A protein surface that mixes nonpolar side chains with amides and charged groups poses a double problem: a binder must cover the greasy parts while leaving each polar group either a partner or access to water. Here the surface is a stretch of helices and loops on NADH dehydrogenase subunit E from Roseobacteraceae, and the binder is a nanobody.

Target sequence, which may be a single domain of the protein: MKRMMAAASAGLVLTLGACIAPPEGVNPEDVQEYKLAAASIGCEMATEADFQPVELQAGLTREQSTGITSYLLSKGEAERLPGGGVKLTTGACS

Starting nanobody: QLQLVESGGGLVQAGGSLRLSCTASGRIEVMGWFRQGPGKEREFVALIRWSSGSTYYADSVKGRFTISRDNAKNTLYLQMNSLKSEDTAVYYCAARPAVRSRRNPNAYWGKGTRVTVSS

All structures and outcomes here are computed predictions, not laboratory measurements.

At the start, binder residues Val30, Phe34 and Leu47 gather around target Leu56, while the binder's Phe34, Arg42 and Trp109 lie against target Gln57. Binder Phe44 makes a backbone-to-backbone hydrogen bond with target Ser40. Each mutant is made from, and compared with, the working design, meaning the best sequence so far.

## Mutant 1: R49N/R96L

R49N/R96L ranks higher than the starting nanobody and becomes the working design. Binder Arg49 only grazes target Gln52, whereas Asn49 forms a hydrogen bond with it. At binder position 96, arginine's hydrogen bond to the backbone of target Leu60 gives way to leucine packing against target Leu56 and Gly59. Covering nonpolar surface may be worth more than the lost bond, although either mutation could account for the gain.

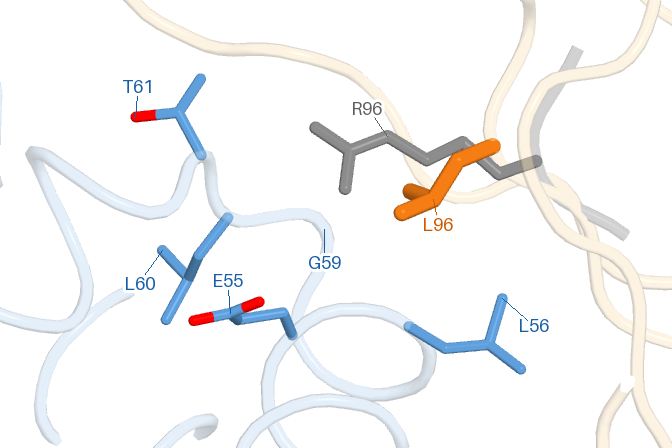
R96L near target Glu55, Leu56, Gly59, Leu60 and Thr61, with the old side chain gray, the new one orange and target residues blue. Each close-up shows one of several predicted models, with close polar atoms joined by dashes; the text goes by what most predictions agree on, which may be fewer bonds.

## Mutant 2: N104L/P105N

With N104L/P105N, the ranking stays about level, and neither mutation is kept. Binder Leu104 rests against target Gly25 and Gln64, where asparagine only brushes Gln64. Binder Asn105, like the proline it replaces, makes marginal contact around target Gly59. Added packing does not necessarily improve a design.

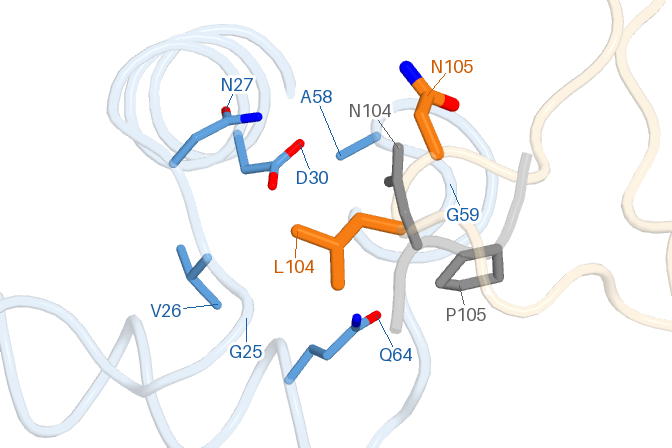
N104L/P105N beside target Gly25, Val26, Asn27, Asp30, Ala58, Gly59 and Gln64.

## Mutant 3: L96I/R103K

L96I/R103K is predicted to be harmless but brings no gain, so the working design stands. Binder Ile96 keeps leucine's contact with target Leu56 and gives up the one with Gly59. Neither arginine nor lysine at binder position 103 engages the target steadily. This suggests that covering target Leu56 matters more than the exact branching of the side chain that covers it.

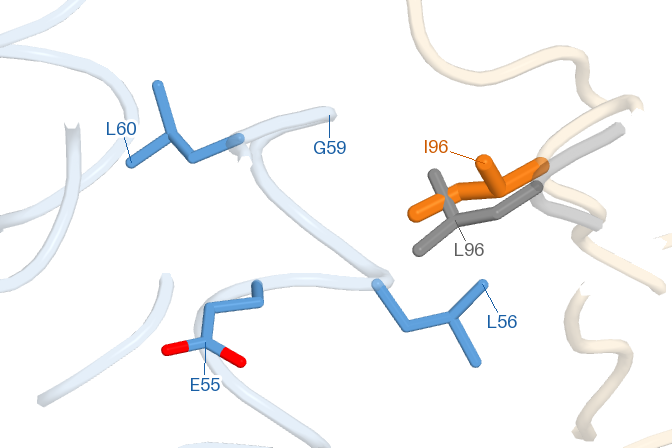
L96I with target Glu55, Leu56, Gly59 and Leu60.

## Mutant 4: L96D/N106D

Predicted binding is weaker for L96D/N106D, and the pair is dropped. Binder Asp96 scarcely reaches target Leu56, losing leucine's packing there and at Gly59, while binder residue 106 remains in faint contact with target Gly59. A carboxylate is costly to remove from water and makes a poor cover for a leucine. That is a likely explanation, though the second new negative charge may contribute.

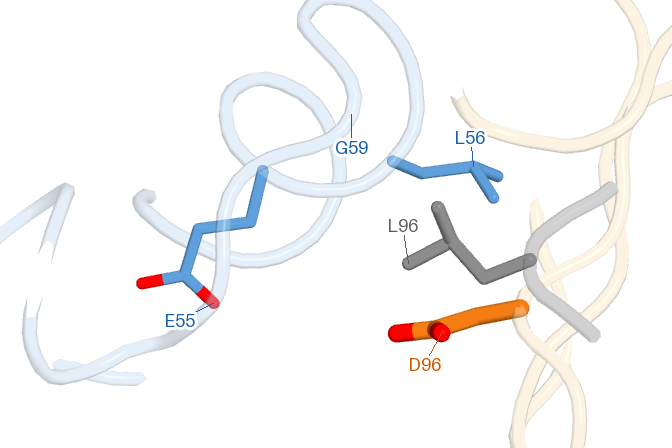
L96D with target Glu55, Leu56 and Gly59.

## Mutant 5: V30L/A107Y

V30L/A107Y ranks far lower and is discarded. In the working design, binder Val30 lies against target Leu56, and binder Ala107 just reaches target Leu56, Gln57 and Gly59. The mutant cannot be placed reliably on the target, so its contacts are unknown. Both mutations add bulk near the same target leucine, which makes crowding a plausible cause.

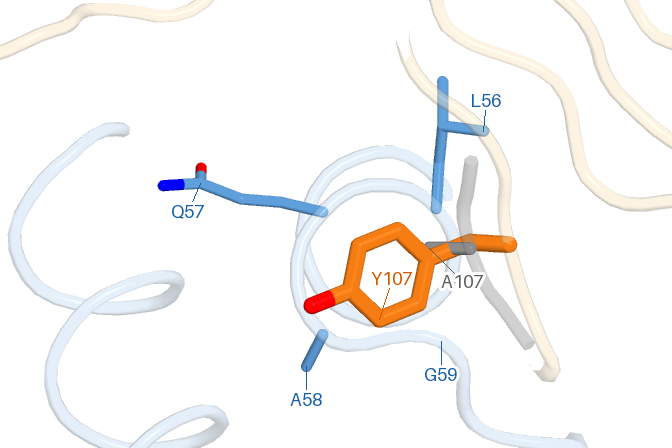
A107Y beside target Leu56, Gln57, Ala58 and Gly59.

## Mutant 6: R100Q/N104Y

The calculation neither favors nor disfavors R100Q/N104Y, and the working design is unchanged. Binder Arg100 skims target Leu60 and Thr61, and glutamine skims only Thr61, so little is given up. Binder Tyr104 exchanges a slight contact with target Gln64 for packing against target Asn27. As with leucine at this position, the new contact comes with no net benefit.

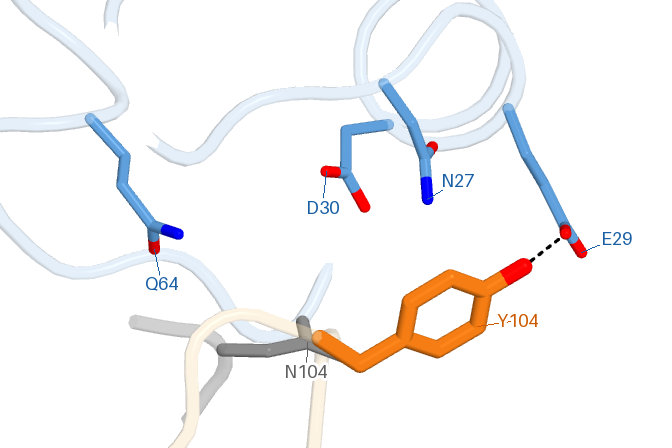
N104Y near target Asn27, Glu29, Asp30 and Gln64.

## Mutant 7: N104Y/N106G

N104Y/N106G comes out about even in the prediction and is not adopted. This time binder Tyr104 finds no lasting partner, which suggests that its contact with target Asn27 is easily lost. Binder Gly106 grazes target Gly59 just as asparagine does, so the side chain at 106 appears to contribute little.

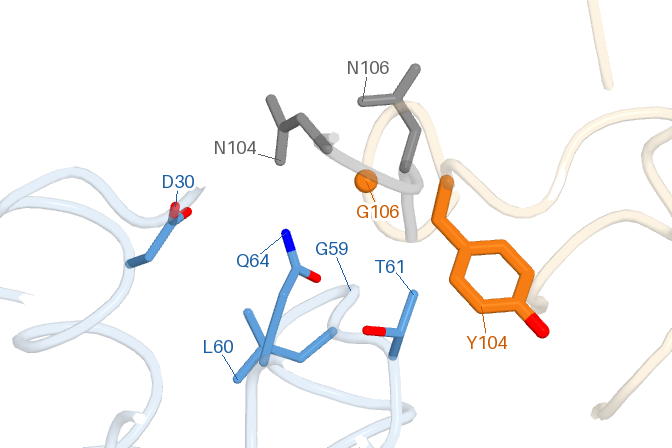
N104Y/N106G with target Asp30, Gly59, Leu60, Thr61 and Gln64.

## Mutant 8: V30R/P97A

V30R/P97A is favored by the calculation, and both mutations enter the working design. Binder Val30 offers only nonpolar contact with target Leu56. Arg30 lies along target Gln52, donates a hydrogen bond to its backbone and forms a salt bridge with target Glu55. It also approaches the like charge of target Arg62, apparently at a tolerable cost.

Arginine suits such a mixed surface because its hydrocarbon stem can pack while its charged tip bonds to oxygen atoms. Binder residue 97 has no steady contact before or after, so Arg30 is the likelier source of the gain, although removing a proline could also alter the loop.

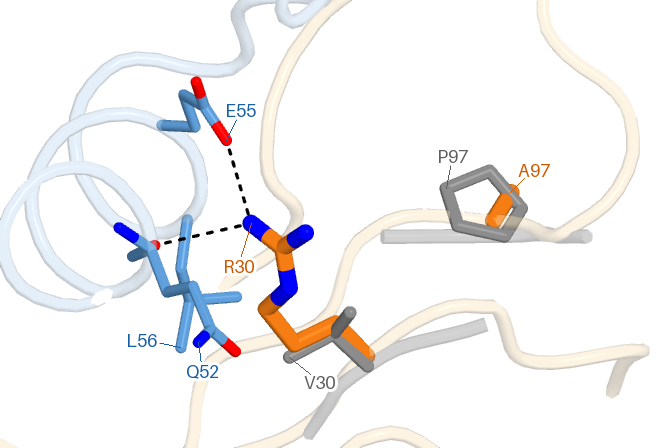
V30R/P97A with target Gln52, Glu55 and Leu56.

## Mutant 9: M31W/P105T

M31W/P105T comes out behind in the prediction and is set aside. Despite its size, binder Trp31 touches target Leu56 as lightly as methionine does. Binder Thr105 brushes target Asp30, Ala58, Gly59 and Leu60, where proline brushes only Gly59, but packs firmly against none. These contacts do not explain the decline.

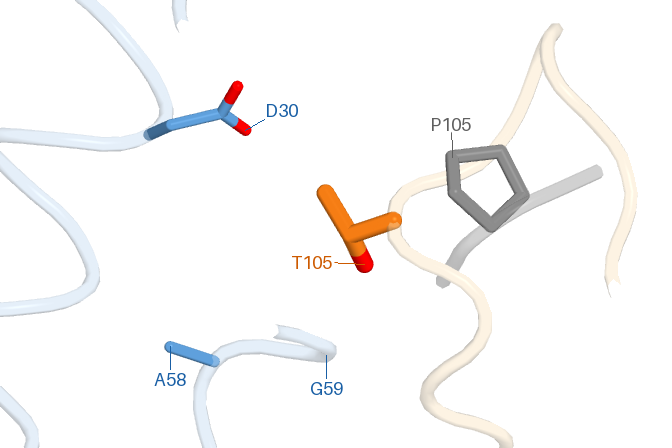
P105T near target Asp30, Ala58 and Gly59, with the old binder superimposed on the new pose.

## Mutant 10: Y56N/N106K

Predicted binding is stronger with Y56N/N106K, which becomes the working design. Binder Tyr56 covers target Ala49, Asp50 and Pro53 and forms a hydrogen bond with Asp50. The smaller Asn56 instead bonds to the backbone of target Ala49. Binder Lys106 loses asparagine's faint contact with target Gly59, while the neighboring binder Pro105 settles against target Leu60.

The gain could come from the backbone bond, from better seating of the loop, or from both. A large side chain with broad contacts is not automatically the best occupant of a position.

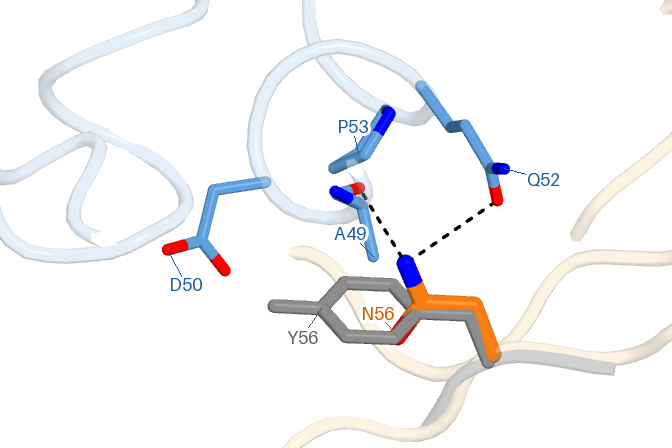
Y56N beside target Ala49, Asp50, Gln52 and Pro53.

## Mutant 11: R102L/A107I

The calculation strongly disfavors R102L/A107I, and it is not kept. Beforehand, binder Arg102 only grazes target Thr61, and binder Ala107 sits lightly by target Leu56, Gln57 and Gly59. Afterward, no dependable arrangement of the complex emerges. As in mutant 5, a larger residue at 107 accompanies a severe loss, hinting that space there is limited.

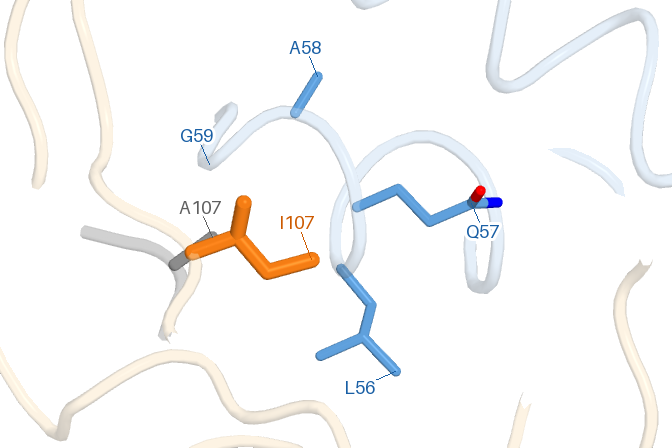
A107I near target Leu56, Gln57, Ala58 and Gly59, with the mutant overlaid on the earlier design's pose.

## Mutant 12: A95H/N104D

A95H/N104D is predicted to be very harmful and is rejected. In the current working design, binder Asn104 forms a hydrogen bond with target Gln64. Asp104 has no steady contact, and binder Pro105 also loses its packing against target Leu60 and Thr61. Binder His95, like alanine, hardly meets target Leu56.

Aspartate resembles asparagine in shape but adds a charge and lacks the amide hydrogen donor, which may release this part of the loop. An indirect effect of the histidine cannot be excluded.

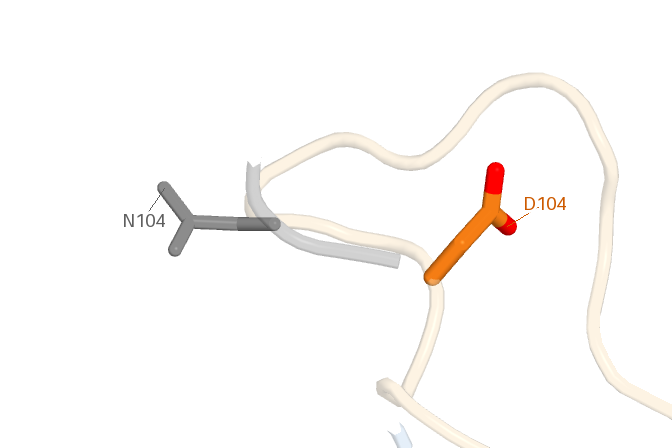
N104D with the old binder superimposed on the new pose and no target residue near enough to draw.

## Mutant 13: R30K/A107L

R30K/A107L falls far behind in the prediction, leaving the working design in place. The mutant's position on the target is too uncertain to assign contacts. Lysine keeps the charge of binder Arg30 but may not bridge target Glu55 and the Gln52 backbone as arginine does. Leucine again enlarges binder residue 107, so the loss cannot be assigned to lysine alone.

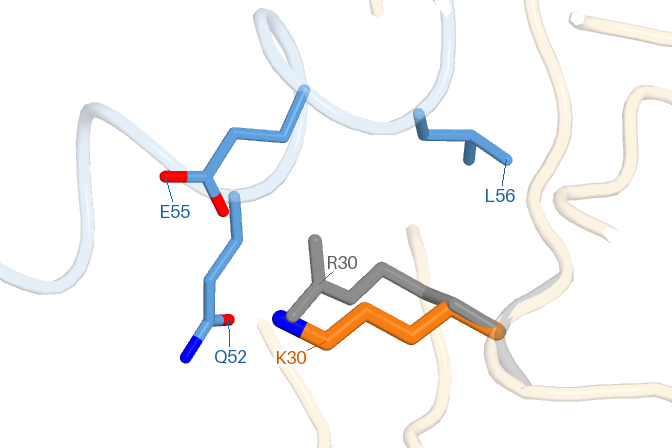
R30K near target Gln52, Glu55 and Leu56, with the mutant overlaid on the earlier design's pose.

## Mutant 14: M31F/A94Y

For M31F/A94Y, predicted binding is much weaker, and both mutations are dropped. Binder Ala94 sits directly against target Leu56 in the working design, whereas binder Met31 only skims it. The mutant yields no trustworthy complex. A phenol ring may not fit where a methyl group already meets the target, though this pair alone cannot separate the two mutations.

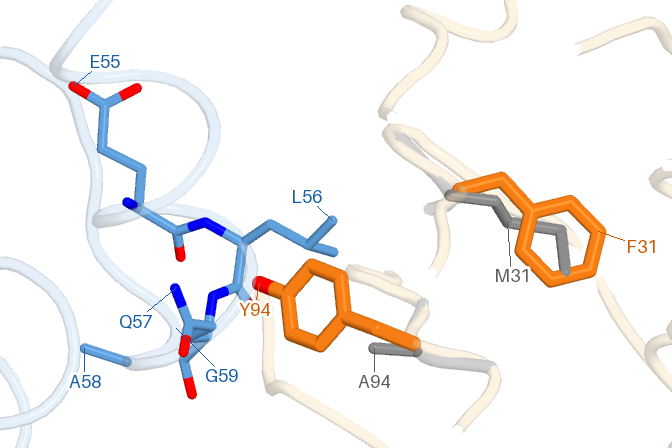
M31F/A94Y near target Glu55 through Gly59, with the mutant overlaid on the earlier design's pose.

## Mutant 15: R102H/A107L

R102H/A107L ranks far below the working design and is discarded. The original binder residues make only slight contacts, Arg102 with target Thr61 and Ala107 around target Leu56, yet the mutant has no well-defined placement. Tyrosine, isoleucine and leucine at 107 all accompany large losses, with different partner mutations. None is tested alone, but together they suggest that this position needs to stay small.

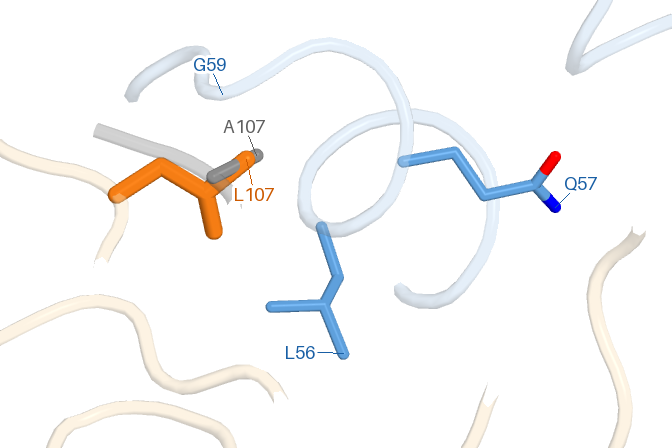
A107L beside target Leu56, Gln57 and Gly59.

## Mutant 16: L47Y/A94M

L47Y/A94M is heavily disfavored by the calculation and is not carried forward. Binder Leu47 normally fits against target Gln52, Pro53 and Leu56, and binder Ala94 meets the same leucine. With both enlarged, the binding geometry is unresolved. Overfilling the space around target Leu56 would explain this result and the one with tyrosine at 94.

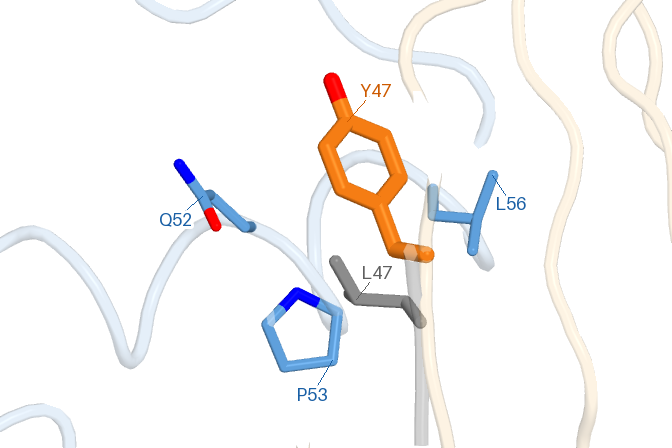
L47Y with target Gln52, Pro53 and Leu56.

## Mutant 17: R30T/N56Y

R30T/N56Y ranks lower, so the working design is retained. Binder Thr30 still contacts target Leu56 but lacks arginine's salt bridge to Glu55 and its hydrogen bond and packing with Gln52. Binder Tyr56 recovers its earlier contacts with target Ala49, Asp50 and Pro53 at the expense of the Ala49 backbone bond. The result is consistent with the lost polar interactions being useful, without showing which matters more.

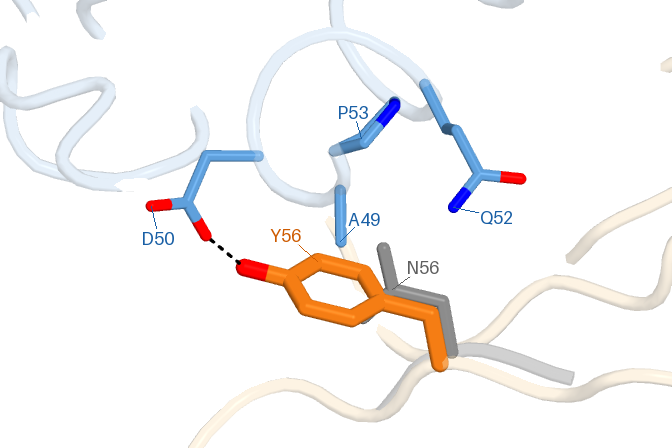
N56Y beside target Ala49, Asp50, Gln52 and Pro53.

## Mutant 18: N104P/P105A

The pair N104P/P105A is predicted to be harmful and is left out. Binder Pro104 cannot reproduce asparagine's hydrogen bond to target Gln64. Binder Ala105 keeps contact with target Leu60 but, unlike proline, does not pack against Thr61. Either loss could matter, as could moving proline's backbone constraint one place along the loop.

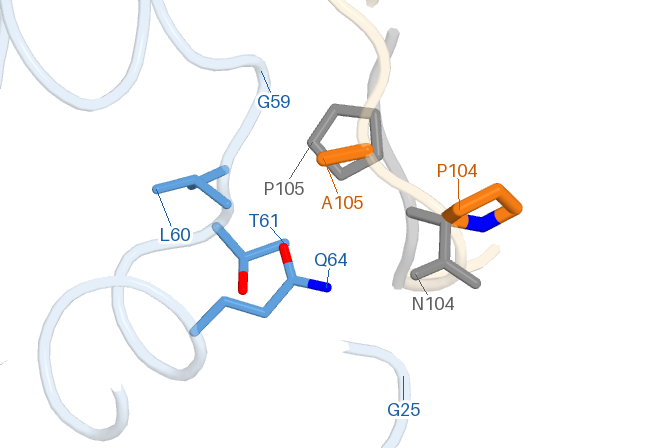
N104P/P105A with target Gly25, Gly59, Leu60, Thr61 and Gln64.

## Mutant 19: M31F/A95M

M31F/A95M leaves predicted binding essentially unchanged and is not adopted. Binder residues 31 and 95 remain in only slight contact with target Leu56, while binder Ala94 ceases to pack against it. Tolerance of Phe31 here points toward Tyr94 as the difficulty in mutant 14. Likewise, tolerance of Met95 suggests that bulk at 95 does not by itself explain mutant 12.

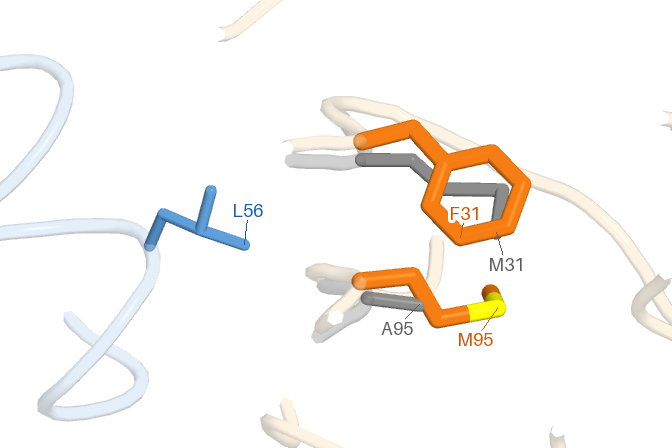
M31F/A95M beside target Leu56.

## What the predictions favor

The best design overall is mutant 10, which carries V30R/R49N/Y56N/R96L/P97A/N106K. It ranks far higher than the starting nanobody, and its interface is predicted with confidence.

Final sequence: QLQLVESGGGLVQAGGSLRLSCTASGRIERMGWFRQGPGKEREFVALINWSSGSTNYADSVKGRFTISRDNAKNTLYLQMNSLKSEDTAVYYCAALAAVRSRRNPKAYWGKGTRVTVSS

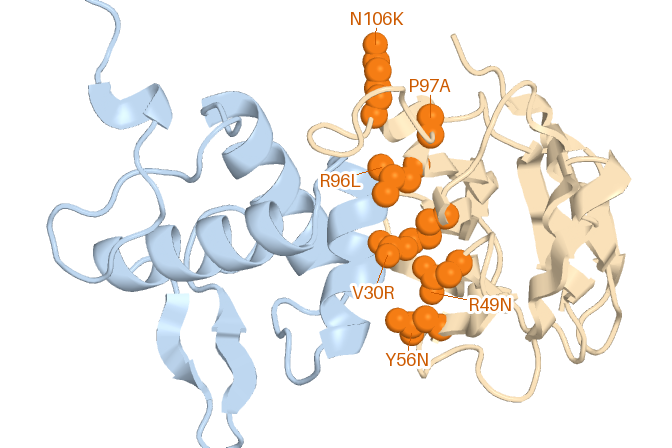
The whole final complex, with the target pale blue, the binder pale orange and side chains that differ from the start as orange spheres.

The predictions favor a close nonpolar enclosure for target Leu56, built from binder Phe34, Leu47, Ala94, Leu96 and the stem of Arg30. Isoleucine appears acceptable at 96. Beside this core, binder Phe34 and Trp109 pack against target Gln57, and binder Arg42 forms a hydrogen bond with it. Binder Phe44 covers target Ile41 and Pro53 and pairs its backbone with that of target Ser40. Positions 34, 42, 44 and 109 are never mutated, so their importance is inferred from contacts alone.

Around the core, the favored polar side chains have specific partners: arginine at binder position 30 for target Glu55 and the Gln52 backbone, asparagine at 56 for the backbone of target Ala49, and asparagine at 104 for target Gln64. Binder Pro105 seats the loop on target Leu60 and Thr61. Mutants altered at 104 rank level before its hydrogen bond appears and lower afterward, so a position's tolerance may depend on the rest of the design.

The calculation disfavors mutants that enlarge binder Ala94 or Ala107, place aspartate at 96, or disturb the seated Asn104 and Pro105. Because mutations come in pairs, each of these cautions is an inference. Taken together, the predictions favor covering target Leu56 without crowding it, and matching the polar groups that surround it.